Q: What is the target?

A: A PEGA domain-containing protein from a marine sediment metagenome, possibly just one domain of it. The site spans several strands and neighboring loops.

Q: Here is the target: MATITGMVVEKWTRRPVSGVRISVGHYVGVTDAMGRFNIEAPTGNYQVSISKAGFHPTIMPLNLLGATNVGSISIESQVVAL

And the starting antibody Fv: VH: QVQLVESGGGVVQPGRSLRLSCAASGFIFSDDLSHWVRQAPGKGLEWVAVIDSDGSKKYYTDSVKGRFTISRDNSKNTLYLQMNTLRAEDTAVYYCARTDVGDEGDDYYLRHVWGKGTTVTVSS VL: DIQMTQSPSSLSASVGDRVTITCRASQSIGSALNWYQQKPGKAPKLLIYAASILQSGVPSRFSGSGSGTDFTLTISSLQPEDFATYYCQQHYKGRSTFGGGTKVEIK

In silico complex, binder last:
């Protein structure tokens, strides 16, 4: 088991986004009020899924070898621009 | 301490080109938004352009579209503005501004840094 | 483009006064609004981001409110160092527009 940490922000405002589901295989976390997540999962290769209603889904490849802080992850609202 | 330093300003005739640079020191920006903002003498602030961290998205104010190109070289932690076909109305102080999120201690905060500006004067 | 109408264009106030500056967007921008302070000869300084979040190191007498189209910057008790020009900036979906600015003069 290794720990994956990070935070999720809205791409343009840089505001933290709470309630974002982070899936690492079968292991799931949700971002807190500061947009932070902390998930434990077995070491291995993953296609990490980052999702919330009203946002474009994002997939991030991750090779989990040990405790890893992935930094900030930007997600973009589906609201029509311009 | 984090600093942004613009360079490349000067006095040029209409129709000529300049390239502005904005070098960052004291911090390496990785998941940031980078902007150029200008201010004509005695006037308000005008946003010019934005580029995201990998350069995949770029937006420009309408008056500079097709003439200006924003770019970045992440290996040099440097932002650029290529300004072609300069006009008198482009005369301004040009600022770069970069925005990232910081994690100093235990709390989220916005890292928001401005340069001191570089002056561009377009006159015949 | 989204137009930002900032008012008033200037005001005079005394130390200790409550000062209110408004910005209106021509269409909804959610919370994608920043407030800046600029003193002569200096780069702008961020005060408020995401409409209401106080930037680190900014005095608590500054506050921001609003969402959608109508936004307010409030200085609860004006201080001599608050003499400056203030700007709002929308940055909805990457593109940006500044308001016209508000010059605050100390009486």
């Amino acid at each position: 088991m290794a720990t994956i940490t990070g935070m999720v922000v809205e791409k343009w405002t840089r505001r933290p986004v709470s309630g974002v589901r982070i899936s690492v295989g079968h292991y799931v976390g949700v971002t807190d009020a500061m947009g932070r997540f902390n998930i434990e999962a077995p070491t291995g290769n993953y296609q990490v899924s980052i999702s919330k209603a009203g946002f474009h889904p994002t997939i991030m490849p991750l090779n989990l070898l040990g405790a890893t802080n992935v930094g900030s992850i930007s997600i973009e609202s589906q609201v029509v621009a311009l | 301490q984090v600093q942004l330093v613009e360079s490349g300003g000067g006095v040029v005739q209409p129709g000529r080109s300049l390239r502005l640079s904005c070098a960052a020191s004291g911090f390496i920006f990785s998941d940031d938004l980078s902007h150029w903002v200008r201010q004509a003498p005695g006037k308000g602030l005008e946003w010019v352009a934005v580029i995201d961290s990998d350069g995949s998205k770029k937006y420009y104010t309408d008056s500079v579209k097709g003439r200006f190109t924003i770019s970045r070289d992440n290996s040099k932690n440097t932002l650029y503005l290529q300004m072609n076909t300069l006009r008198a109305e482009d005369t301004a102080v040009y600022y770069c501004a970069r925005t990232d999120v910081g994690d100093e201690g235990d709390d989220y905060y916005l890292r928001h840094v401005w340069g001191k500006g570089t002056t561009v004067t377009v006159s015949s | 483009d989204i137009q930002m109408t900032q008012s008033p264009s200037s005001l005079s106030a005394s130390v200790g006064d409550r000062v209110t500056i408004t910005c209106r967007a021509s269409q909804s921008i959610g919370s994608a609004l920043n407030w800046y302070q600029q003193k002569p000869g200096k780069a702008p300084k961020l005060l408020i981001y995401a409409a209401s979040i106080l930037q680190s190191g900014v005095p608590s007498r500054f506050s921001g409110s609003g969402s959608g189209t109508d936004f307010t910057l409030t200085i609860s008790s004006l201080q001599p160092e608050d003499f400056a020009t203030y700007y709002c900036q929308q940055h909805y979906k990457g593109r940006s527009t500044f308001g016209g600015g508000t010059k605050v003069e100390i009486k």

How should I read your answers?

A: All structures and binding effects are computed, and none has been tested experimentally. Antibody residues carry HC (heavy chain) or LC (light chain), numbered sequentially along each chain; unprefixed residues are the target's.

Q: In the opening round, does HC D31G + LC H91W hurt binding?

A: Yes, predicted binding suffers, so the parent sequence stays. HC D31, in CDR-H1, forms a salt bridge with R14 and hydrogen-bonds to S72 and S74, which glycine has no side chain to do. LC H91, in CDR-L3, hydrogen-bonds to the W12 backbone and rests against T13, where tryptophan may be too bulky. The variant has no reliable placement.

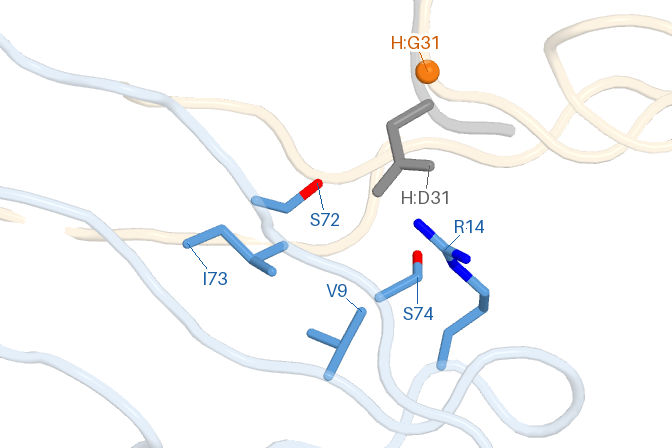
HC D31G near R14, S72 and S74, with the old side chain gray, the new orange and target residues blue. Throughout, dashed lines are the polar contacts of just the one model drawn; the text counts only contacts that most of the models share.

Q: Does LC A50D + LC G94T make the antibody less effective?

A: Yes, less effective in the prediction. LC A50, in CDR-L2, nestles against R15 and hydrogen-bonds to it through its backbone, while LC G94, in CDR-L3, grazes W12. Aspartate beside arginine sounds attractive, but may not fit. With the new pose uncertain, the cause stays open.

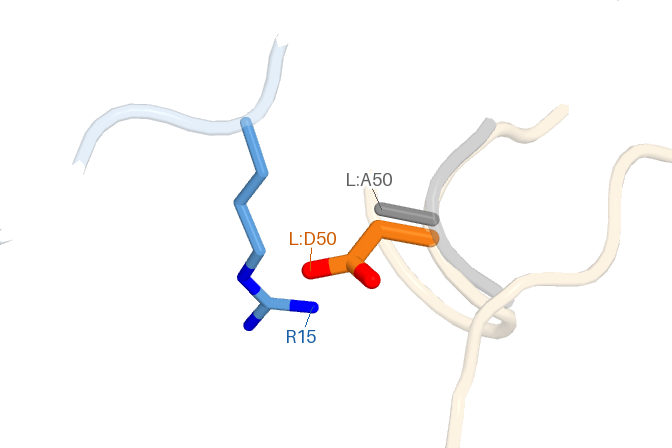
LC A50D beside R15, overlaid on the parent pose.

Q: Is HC K57R + LC I53W beneficial, detrimental or neutral?

A: Beneficial, as modeled, and it becomes the parent sequence. In CDR-H2, HC R57 keeps lysine's salt bridge to E76 and contact with W12, and also reaches K11. In CDR-L2, LC I53 only brushes R15, whereas tryptophan's broad ring lies against R15 and P16. Either mutation could account for the gain.

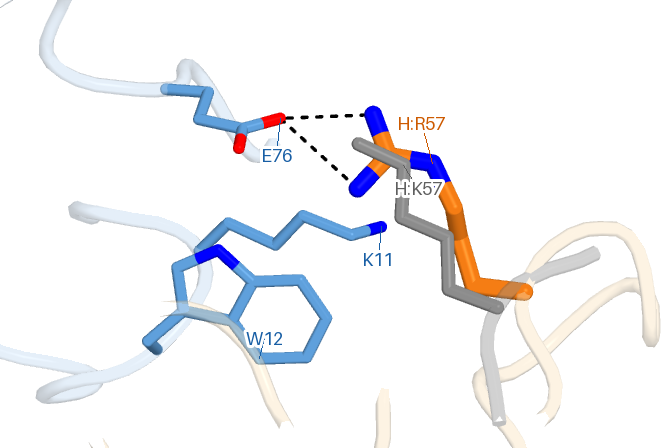
HC K57R with K11, W12 and E76.

Q: Before I order HC D52E + HC Y108F + LC A32H, does it hurt binding?

A: Yes, predicted binding suffers badly, with no dependable pose. HC D52, in CDR-H2, pairs with K11, and glutamate lengthens that acid. HC Y108, in CDR-H3, contacts M7, P16 and M34 and hydrogen-bonds to the R14 backbone, presumably through the hydroxyl that phenylalanine lacks. Histidine also adds bulk at LC A32, near T13.

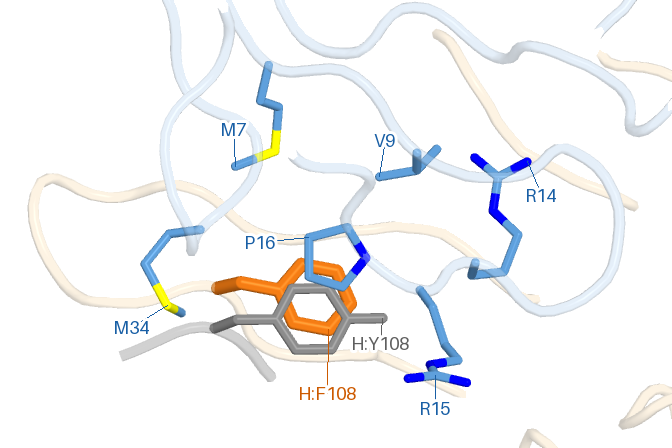
HC Y108F among M7, R14, P16 and M34.

Q: Does HC D52R + HC V101I + LC I29R weaken the binder?

A: Yes, it is predicted to be much weaker and cannot be placed reliably. Arginine replacing HC D52 would face K11 with a like charge, a plausible culprit. But HC V101, against V9 in CDR-H3, and LC I29, skimming V80 in CDR-L1, change too.

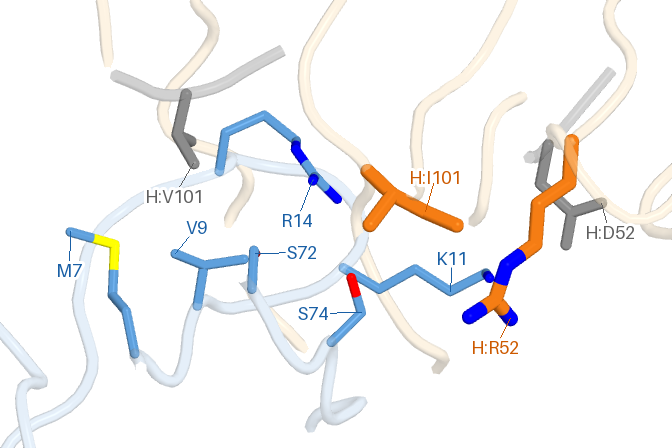
HC V101I and HC D52R near V9 and K11, overlaid on the parent pose.

Q: Which label fits HC R57W + LC S28D + LC S31D?

A: Strongly detrimental, by prediction. Tryptophan cannot reproduce the salt bridge from HC R57 to E76. The CDR-L1 serines, only marginally contacting V80 and T13, become acids, adding negative charge. No trustworthy pose separates these effects.

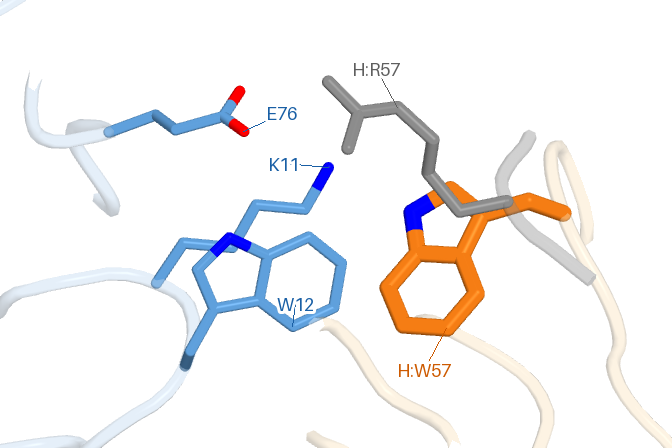
HC R57W beside K11, W12 and E76.

Q: Would HC D52N + HC G105R + HC Y108R hurt binding?

A: Yes, severely in the model, which leaves the pose unresolved. Asparagine removes the charge pairing with K11. Arginine replaces both HC G105, close to R36 in CDR-H3, and the HC Y108 ring lying on M7 and P16. This already basic surface probably resists extra positive charge.

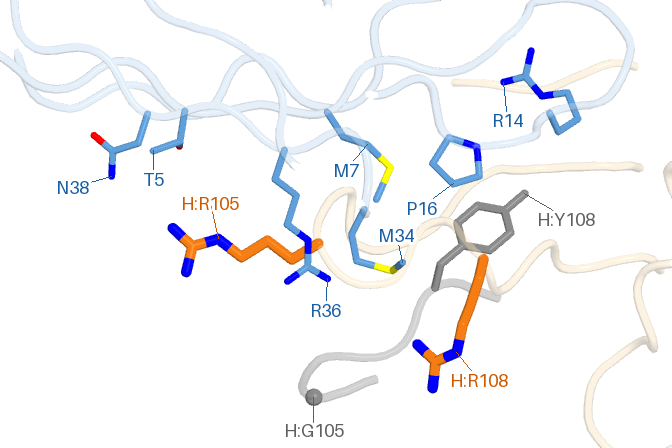
HC Y108R and HC G105R near M7, P16 and R36, overlaid on the parent pose.

Q: Is the antibody less effective with HC D31A + HC D52N + LC I29Y?

A: Yes, far less in the prediction. The acids pairing with R14 and K11 both disappear, a likelier cause than tyrosine at the fringe near V80, though no credible pose confirms that.

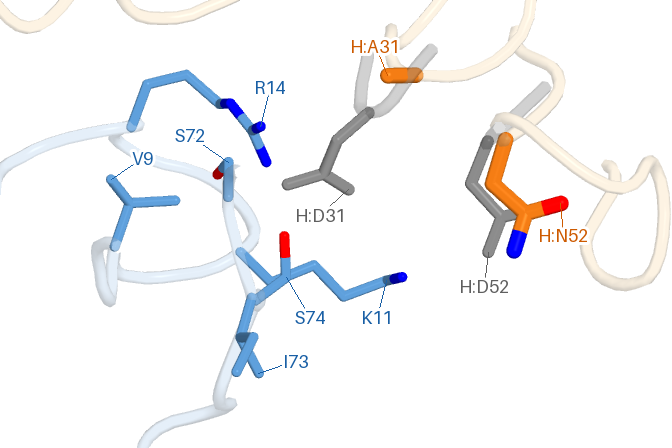
HC D31A and HC D52N near K11, R14 and S72, overlaid on the parent pose.

Q: How would you label HC D52Y + LC K93S?

A: Highly detrimental, as computed, with uncertain placement. Tyrosine puts a large neutral ring where aspartate meets K11. LC K93, in CDR-L3, has only glancing contact with W12, S77 and Q78, so suspicion falls mainly on the HC mutation.

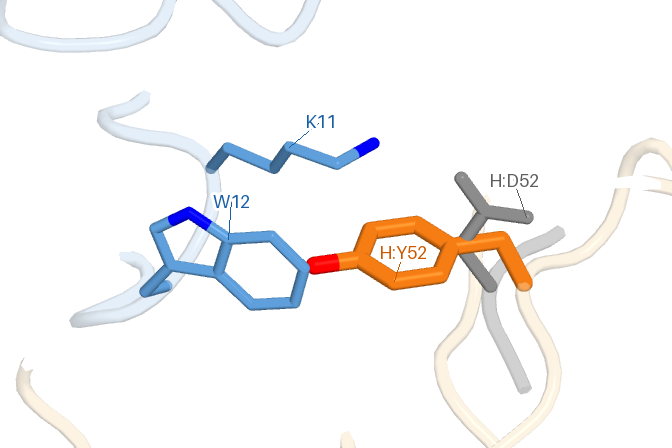
HC D52Y beside K11 and W12, overlaid on the parent pose.

Q: If I order HC D31Q + LC G94V, does binding suffer?

A: Yes, predicted binding falls. Glutamine loses aspartate's bonds to R14, S72 and S74, merely brushing S72. LC V94 gains contact with W12 and L82 and a backbone hydrogen bond to A81. But the pose shifts, and HC Y108 and HC L110 lose interactions with R14, a loss the new contacts apparently cannot offset.

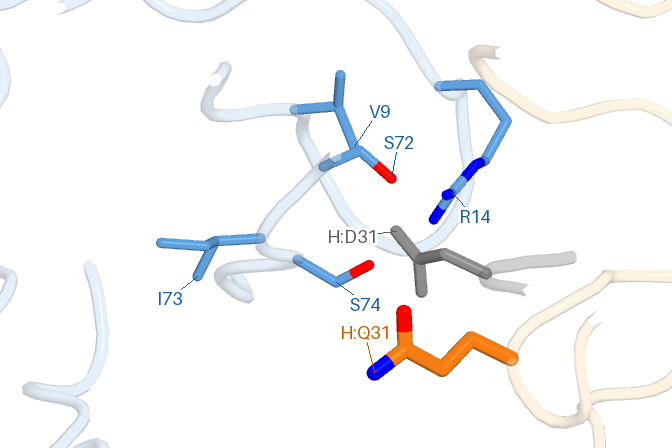
HC D31Q near R14, S72 and S74.

Q: Does HC L33Y + HC V101Q make it less effective?

A: Yes, much less by prediction, and no pose is convincing. HC L33, in CDR-H1, sits against W12 and R14, where tyrosine may crowd. Glutamine brings a polar group to the hydrophobic contact between HC V101 and V9.

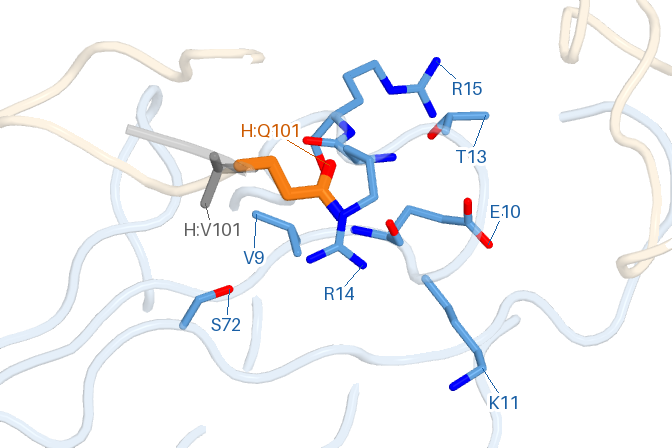
HC V101Q near V9 and R14, overlaid on the parent pose.

Q: Choose a label for HC V101I + LC W53I.

A: Beneficial in the model, making this the parent sequence. HC I101 keeps V9 and extends to S72, so isoleucine alone is unlikely to explain its earlier failure alongside HC D52R. Restored LC I53 contacts R15 but not P16, suggesting tryptophan is dispensable. Meanwhile, HC Y108 leaves P16 and moves its hydrogen bond from the R14 backbone to that of G6, and HC D103 gains one to N69.

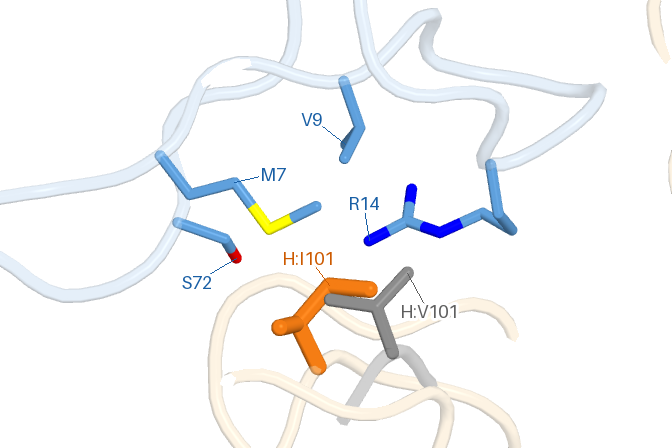
HC V101I with M7, V9, R14 and S72.

Q: Does HC D31S + HC L33F + LC Y92W harm binding?

A: Yes, predicted binding drops sharply, without a reliable pose. Serine cannot form a salt bridge with R14, and phenylalanine may crowd W12. Tryptophan may also lose the hydrogen bond from LC Y92, in CDR-L3, to the A81 backbone.

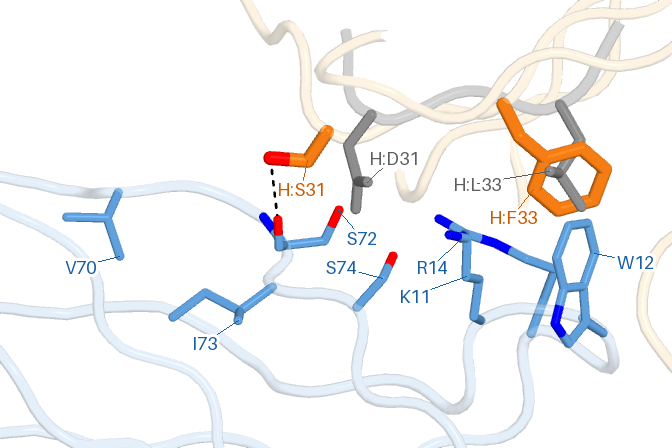
HC D31S and HC L33F near W12, R14 and S72.

Q: Does LC S28I + LC G94S reduce effectiveness?

A: Yes, as modeled. LC S94 meets W12 more fully than glycine, but LC I28 finds no lasting partner where serine grazes A81. LC A50 loses its hydrogen bond to R15 and LC I53 its packing there, which may explain the decline.

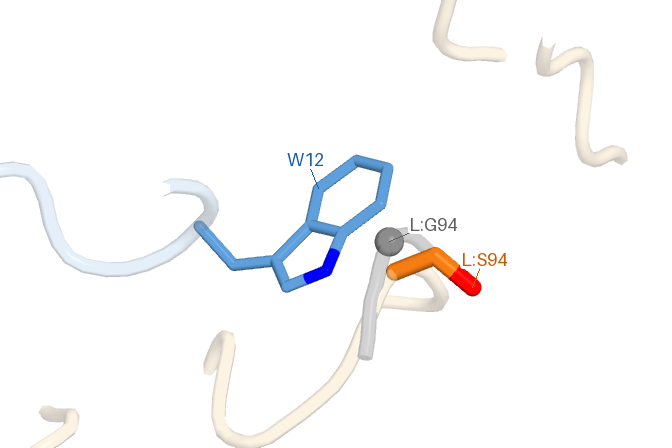
LC G94S beside W12.

Q: Is HC T99D + HC D103E + LC H91N beneficial, detrimental or neutral?

A: Beneficial by prediction, and it is carried forward. In CDR-H3, HC D99 keeps threonine's contact with R14 and adds a salt bridge, the likeliest source of the gain, though it is not isolated. HC E103 retains the hydrogen bond to N69. The smaller LC N91 keeps its bond to the W12 backbone while giving up packing against W12 and T13.

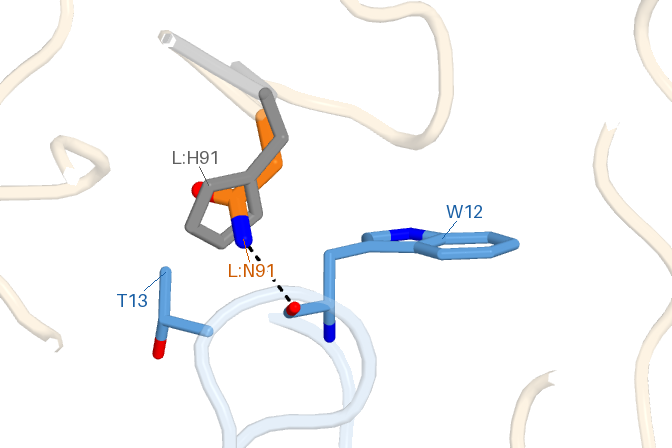
LC H91N with W12 and T13.

Q: Which design comes out best?

A: That one, carrying HC K57R + HC T99D + HC V101I + HC D103E + LC H91N. Its interface is confidently modeled, and its predicted binding is far better than at the start.

Its sequence is: VH: QVQLVESGGGVVQPGRSLRLSCAASGFIFSDDLSHWVRQAPGKGLEWVAVIDSDGSRKYYTDSVKGRFTISRDNSKNTLYLQMNTLRAEDTAVYYCARDDIGEEGDDYYLRHVWGKGTTVTVSS VL: DIQMTQSPSSLSASVGDRVTITCRASQSIGSALNWYQQKPGKAPKLLIYAASILQSGVPSRFSGSGSGTDFTLTISSLQPEDFATYYCQQNYKGRSTFGGGTKVEIK

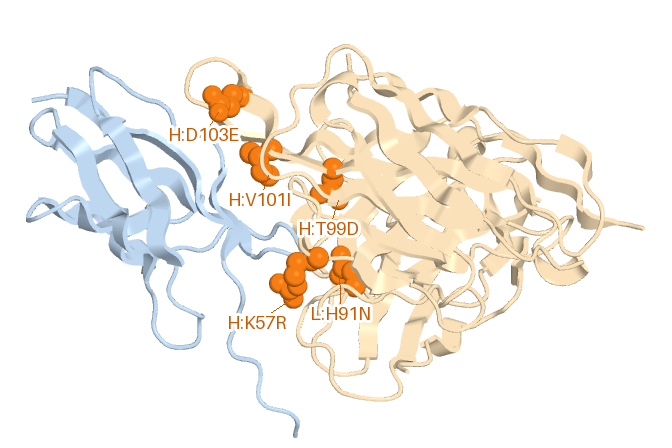
The final complex, with target pale blue, antibody pale orange and side chains differing from the start as orange spheres.

Q: So what does this target want?

A: The predictions favor complementary charges: aspartates HC D31 and HC D99 for R14, HC D52 for K11, HC D107 for R36, and basic HC R57 for E76. They favor aliphatic HC L33 against W12 and R14, HC I101 against V9, and aromatic HC Y59 and HC Y108 against W12 and M7 respectively. Compact, polar LC N91 suits the W12 backbone, while LC A50 and LC I53 cover R15.

They disfavor replacing HC D31 or HC D52, putting rings in place of HC L33, and enlarging LC G94. Every such variant scores worse in the models, but each carries other mutations, so these warnings remain inferences.